Q: What is the target, and where does the binder sit?

A: It is a RAP domain-containing protein from Emiliania huxleyi. A 72-residue minibinder lies against a site made of helices and loops. All structures and binding outcomes here are computed predictions, with no experimental measurements behind them.

Q: The target sequence is: MQDRPVTISRLQRSVTDSLATVKPRFEEEYLEPRTGYSLDLALPSSRVAIEVDGPSHFLLPDDRGVRKPNGPTLLKRRLLAAAGWRVISVPFYECNGLTAVERQTYMERAAAPL

The starting binder is: SLTLDQVFDLVKATARSIARREGVEVFVDEPGGIIEAWFFGKISDEAVQELENEFKKMGSKATLIIYQVYNQ

Here is the predicted structure of the unmutated complex.
């Protein structure tokens, strides 16, 4: 019987690959020791996290199409912030349909303040 | 037989074709070995059946879950 590996969604893989062209020092699937949360992408020395948020992290879009994070997502962000982390969200709907070049440009802008 | 990558690509292409026809946004991903197609809006029962039938023809051991997300 083969152990099932921890699998990363294709969305997260695409973000990770695009980020590696800009900031190659991020650790994947970092277990944050104070909160117990797994961070999609982390720079622990700088306490910067990038969270790749799929559809299950959001409430239904409102009448204007705005997607708000759900309660568990907001709680995670609040607890990570209290532990000193700067959390950058990469929502699926900002990446959907982007070409590889467009995704790289997006990640350059998202990671620029770092 | 088709690989998981090939199945995913075919599901994504089919779902995107349906979404264009139905006038809704779609997002296709594969978290943890499950292929998910998220339609943000109502699609017809026939469109859901079309995607399910096309996936069934692929003979994959993967799981497909189709989500429809809409208000009211």
């Amino acid at each position: 019987m083969q152990d099932r590996p921890v699998t990363i969604s294709r969305l997260q893989r695409s973000v990770t690959d695009s980020l590696a062209t800009v900031k190659p020092r991020f650790e994947e699937e970092y277990l944050e020791p104070r909160t117990g949360y797994s961070l999609d992408l982390a720079l622990p020395s700088s306490r910067v996290a990038i969270e790749v948020d799929g559809p299950s992290h959001f409430l239904l879009p409102d009448d204007r199409g705005v997607r708000k994070p759900n309660g568990p997502t907001l709680l995670k962000r609040r607890l990570l912030a209290a532990a000193g982390w700067r959390v950058i969200s990469v929502p699926f709907y900002e990446c959907n349909g982007l070409t590889a070049v467009e995704r790289q440009t997006y990640m350059e802008r998202a990671a620029a303040p770092l | 037989s088709l690989t998981l990558d090939q199945v995913f690509d075919l599901v994504k292409a089919t779902a995107r074709s349906i979404a264009r026809r139905e006038g809704v946004e779609v997002f296709v991903d594969e978290p943890g070995g499950i292929i998910e197609a998220w339609f943000f809006g109502k699609i017809s029962d026939e469109a859901v059946q079309e995607l399910e039938n096309e996936f069934k023809k692929m003979g994959s051991k993967a799981t497909l879950i189709i989500y429809q997300v809409y208000n009211q």

Which target residues does it meet?

A: Mainly the stretch of Ser9, Arg10 and Leu11, and a patch around Pro55, Phe92 and Asn96, along with Leu60 and Arg67. Each trial mutates the incumbent, the best binder so far, and is judged against it.

Q: The binder's loop residue Phe40 rests against target Pro55 and Phe92. True or false: Phe40→Lys would outperform the incumbent.

A: False, it is predicted to do far worse. No reliable pose emerges, probably because a charged chain suits that nonpolar patch poorly.

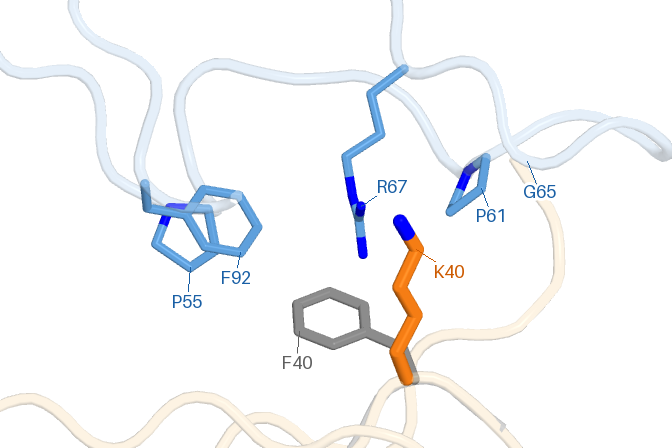
Phe40→Lys overlaid on the incumbent's pose, with the old side chain gray, the new one orange, and target residues including Pro55 and Phe92 blue. Here and below, any dashes link polar atoms that lie close in one sampled model; the text counts only contacts that most of the models share.

Q: Phe27, on the binder's first strand, touches target Leu11, Pro55, Phe92 and Asn96. With Phe27→Gln, does the binder hold on any differently?

A: Yes, its predicted hold is far weaker, and its placement becomes uncertain. A polar amide likely cannot replace the ring among these mostly hydrophobic neighbours.

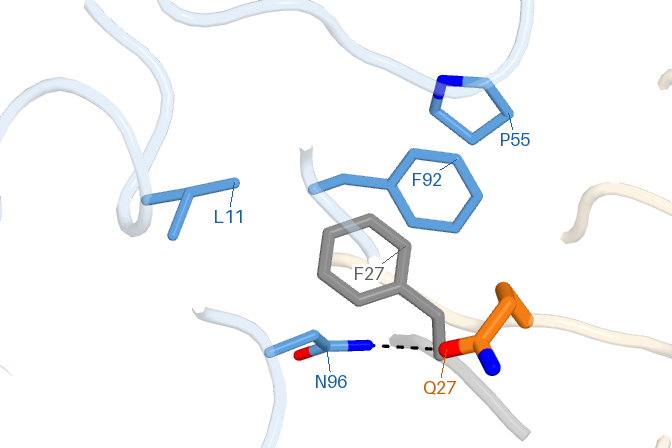
Phe27→Gln among target Leu11, Pro55, Phe92 and Asn96.

Q: Arg20, in the binder's first helix, has no lasting target contact. Does Arg20→Lys make the binder stickier?

A: No, it is modelled as about equally sticky, so Arg20 stays. Lysine keeps the charge and makes no lasting contact either, which may explain the tie.

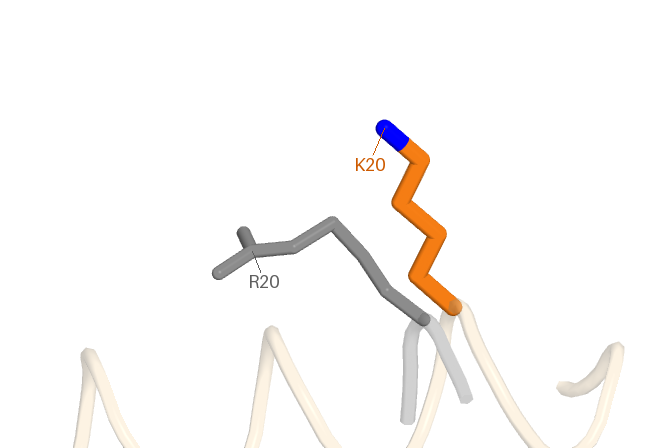
Arg20→Lys, with no target residue near enough to draw.

Q: Phe8, in the same helix, leans on target Arg10. True or false: Phe8→Gln would cost some binding.

A: True, predicted binding drops. Glutamine still touches Arg10, while binder Asp5 gains a backbone hydrogen bond and binder Asp9 a salt bridge with that arginine. Binder Glu30 loses its own bridge to it, however, and the gains may not repay the loss of both bridge and ring.

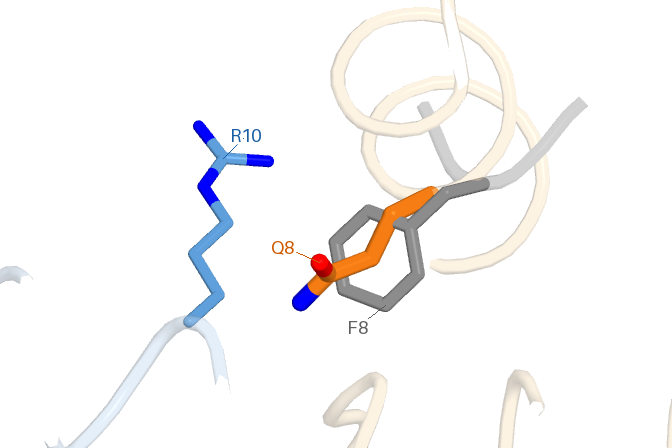
Phe8→Gln beside target Arg10.

Q: Asp29, on the binder's first strand, hydrogen-bonds to target Ser9 and the backbone of Arg10 and Leu11, and nestles against Leu11. Does Asp29→Glu lose affinity?

A: Yes, computed affinity falls. Glutamate keeps those interactions and also presses against Ser9, so the contacts do not explain the loss. Perhaps the longer chain is harder to hold in place.

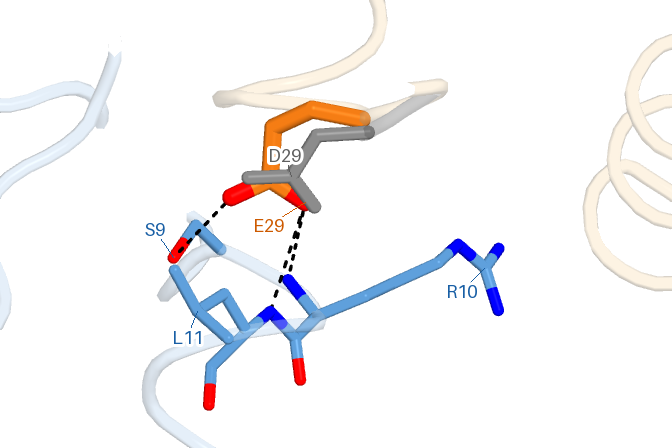
Asp29→Glu beside target Ser9, Arg10 and Leu11.

Q: Binder Phe27 sits among target Leu11, Pro55, Phe92 and Asn96. Would Phe27→Leu be a stronger or weaker candidate?

A: Far weaker, the prediction suggests, with no dependable binding arrangement. Hydrophobicity alone seems insufficient without the ring's size and flat face.

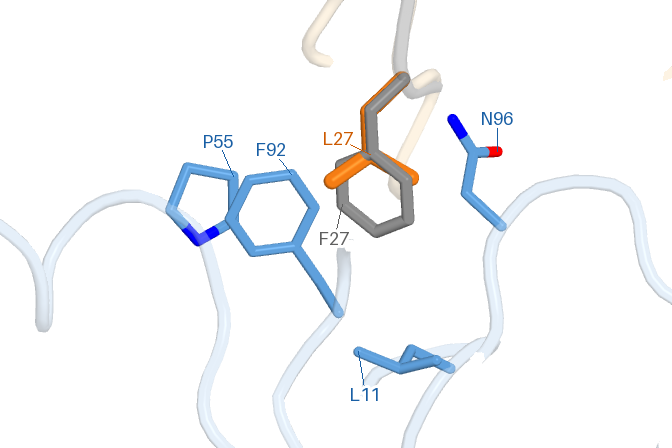
Phe27→Leu overlaid on the incumbent's pose, with target Leu11, Pro55, Phe92 and Asn96.

Q: True or false: Phe27→Tyr, among those same neighbours, would outperform the incumbent.

A: False, they are predicted to roughly tie, and Phe27 stays. Tyrosine keeps target Pro55, Phe92 and Asn96, though neither it nor binder Asp29 now packs against Leu11. The retained ring probably preserves most of the fit.

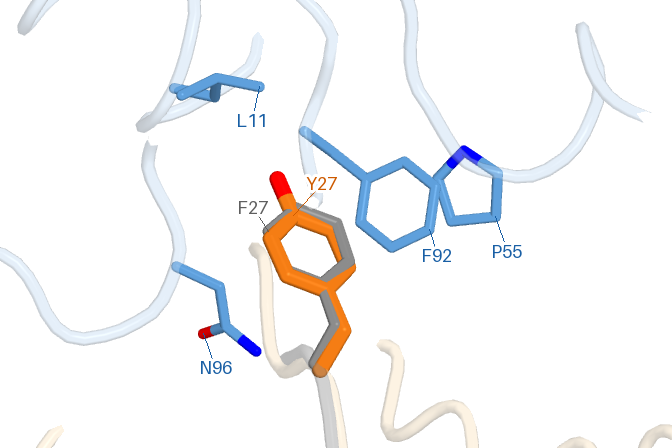
Phe27→Tyr with target Leu11, Pro55, Phe92 and Asn96.

Q: Binder Phe40 covers target Pro55 and Phe92. If we swap in Phe40→Val, does the hold change?

A: Yes, it is expected to lose much of its hold. No clear pose forms; valine is nonpolar but probably too short to span the patch.

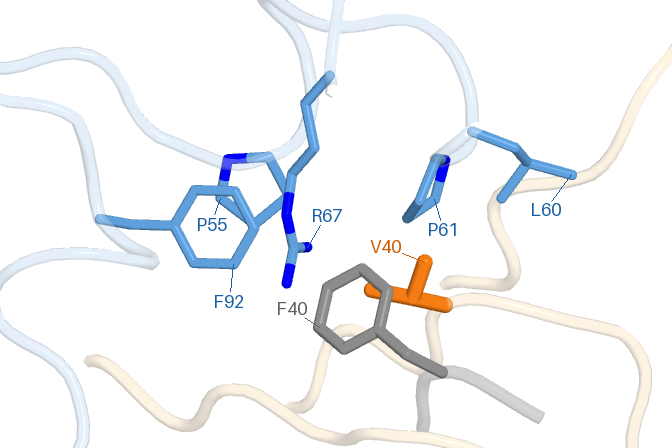
Phe40→Val near target Pro55, Leu60 and Phe92.

Q: Does Phe40→Leu, at that same patch, make the binder stickier?

A: No, it is predicted to be less sticky, though the drop is smaller than with valine or lysine. Its pose is also uncertain. Leucine's nonpolar bulk may partly stand in for the ring.

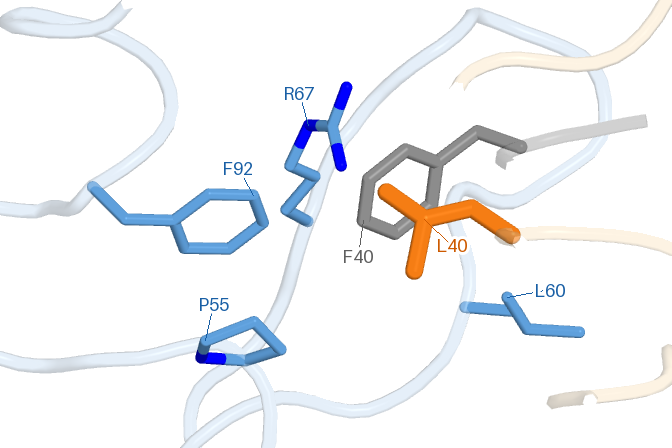
Phe40→Leu near target Pro55, Leu60 and Phe92.

Q: True or false: Phe27→Asn, replacing the binder's ring between target Leu11, Pro55, Phe92 and Asn96, would cost binding.

A: True, the predicted loss is large, with no trustworthy pose. Asparagine is small and polar, and the results at this position together suggest a need for an aromatic ring.

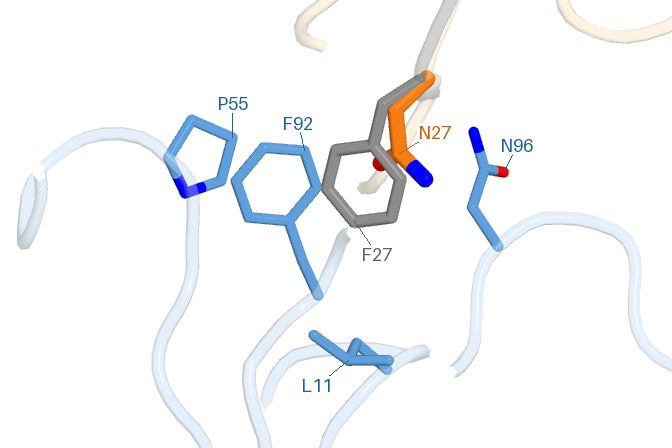
Phe27→Asn overlaid on the incumbent's pose, with target Leu11, Pro55, Phe92 and Asn96.

Q: Glu30, on the binder's first strand, lies against target Arg10 and forms a salt bridge with it. Does Glu30→Leu lose affinity?

A: Yes, computed affinity falls sharply, and the binder cannot be placed reliably. Leucine cannot pair with arginine's positive charge, which is the likely problem.

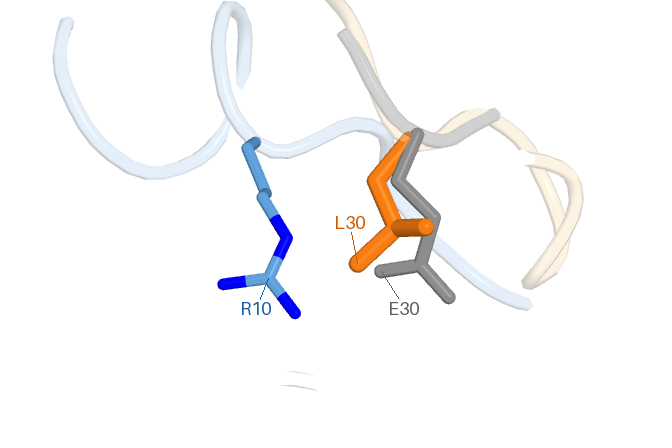
Glu30→Leu overlaid on the incumbent's pose, beside target Arg10.

Q: Gly41, in a binder loop, makes no consistent target contact. Would Gly41→Lys be a stronger or weaker candidate?

A: Stronger, by prediction, and it becomes the incumbent. Lysine has no consistent target partner either, so contacts do not explain the gain. It might restrict the loop beside binder Phe40.

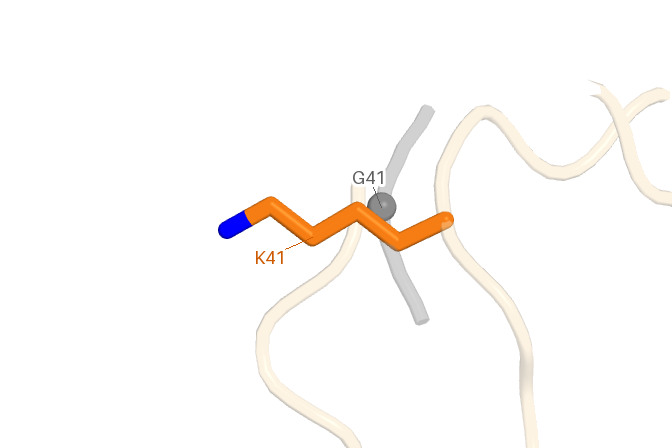
Gly41→Lys, with no target residue near enough to draw.

Q: Binder Asp29 hydrogen-bonds to the target backbone at Arg10 and Leu11. True or false: Asp29→Thr, with Lys41 carried forward, would outperform the incumbent.

A: False, it is predicted to fall far short, without a convincing pose. Threonine is branched and uncharged, likely a poorer partner for backbone NH groups. Since glutamate also does worse, both charge and reach seem to matter.

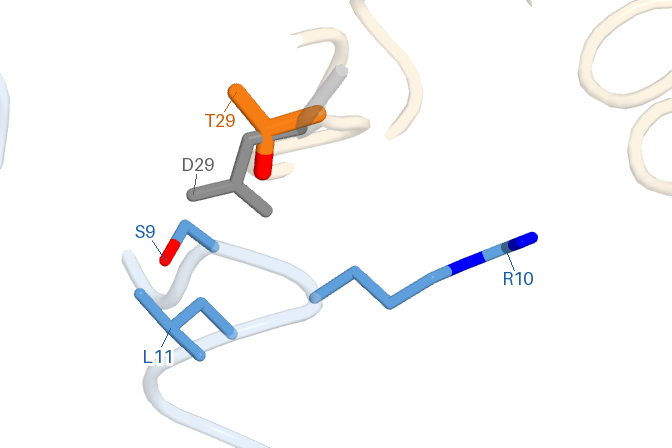
Asp29→Thr beside target Ser9, Arg10 and Leu11.

Q: The binder's loop residue Glu25 forms a salt bridge with target Arg67. With Glu25→Trp, does the binder hold on differently?

A: Yes, its modelled hold is much weaker, and its position is unresolved. The lost charge pair, the added bulk or both could be responsible.

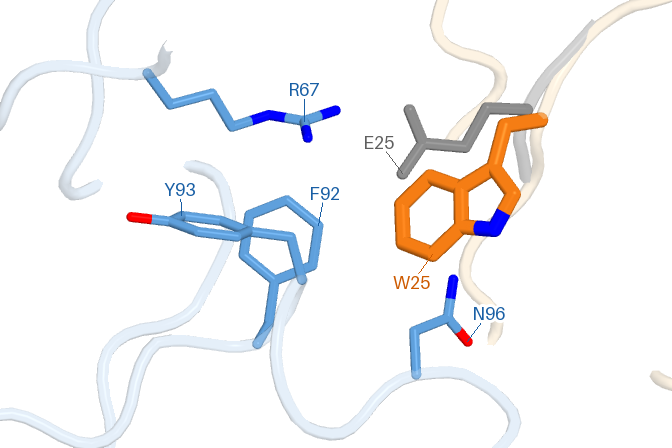
Glu25→Trp overlaid on the incumbent's pose, with target Arg67, Phe92, Tyr93 and Asn96.

Q: Pro31, on the binder's first strand, touches target Ser9. Does Pro31→Glu make the binder stickier?

A: Yes, it is predicted to be far stickier, and Glu31 joins Lys41 in the incumbent. Glutamate hydrogen-bonds to target Thr7 and lies along Thr7, Ile8 and Ser9. Binder Asn71 gains a hydrogen bond to the backbone of target Pro61, while binder Asp29 loses its bond to Ser9. The wider contact probably helps, and removing proline may let the strand settle better.

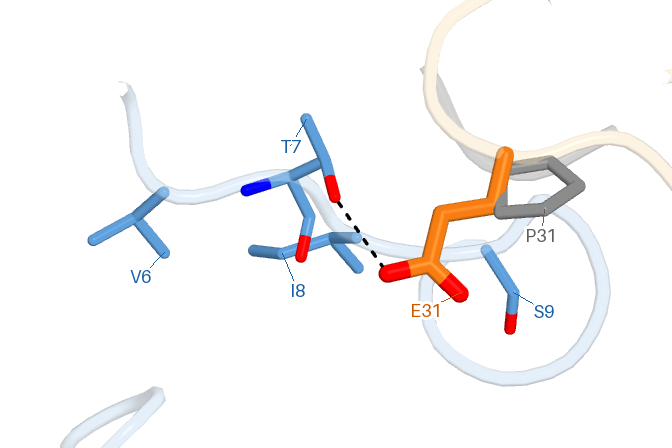
Pro31→Glu along target Val6, Thr7, Ile8 and Ser9.

Q: Gly32, in the adjoining binder loop, only grazes target Thr7. True or false: Gly32→Tyr would cost binding.

A: True, predicted binding declines, so Gly32 stays. Tyrosine rests against target Arg4 and Thr7, and these added contacts do not explain the decline. The loop may need glycine's backbone freedom.

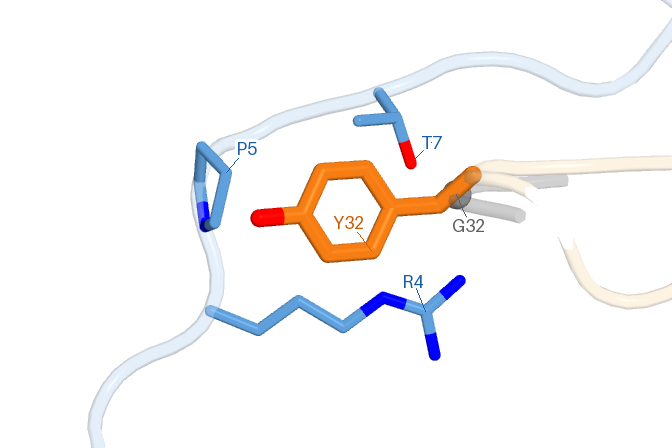
Gly32→Tyr near target Arg4, Pro5 and Thr7.

Q: Which design comes out best overall?

A: Gly41→Lys/Pro31→Glu, which is predicted to bind far better than the starting design and has a confidently modelled interface. Its sequence is: SLTLDQVFDLVKATARSIARREGVEVFVDEEGGIIEAWFFKKISDEAVQELENEFKKMGSKATLIIYQVYNQ

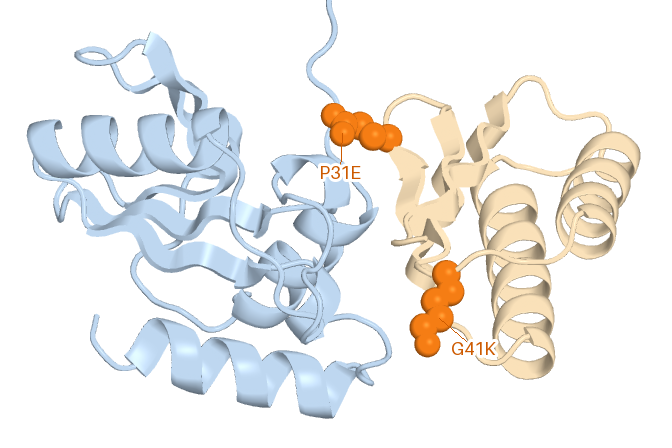
The final complex, with the target pale blue, the binder pale orange, and binder Glu31 and Lys41 as orange spheres.

Q: What does this target want from a binder?

A: The predictions favor aromatic rings against target Pro55 and Phe92: phenylalanine or tyrosine at binder position 27, and phenylalanine at 40. Aliphatic or polar replacements without a ring do worse at both.

Along target Thr7 to Leu11, they favor a run of acidic binder residues with distinct jobs: Asp29 for the backbone of Arg10 and Leu11, Glu30 for the charge of Arg10, and Glu31 to reach Thr7. They also favor keeping binder Phe8 against target Arg10 and binder Glu25 paired with target Arg67, and prefer lysine to glycine at binder position 41, for reasons that are unclear.

The changes to avoid, on these predictions, are lengthening or neutralizing Asp29, trading the salt-bridging glutamates for hydrophobic residues, and putting a bulky ring at Gly32. Extra contacts alone do not ensure better predicted binding.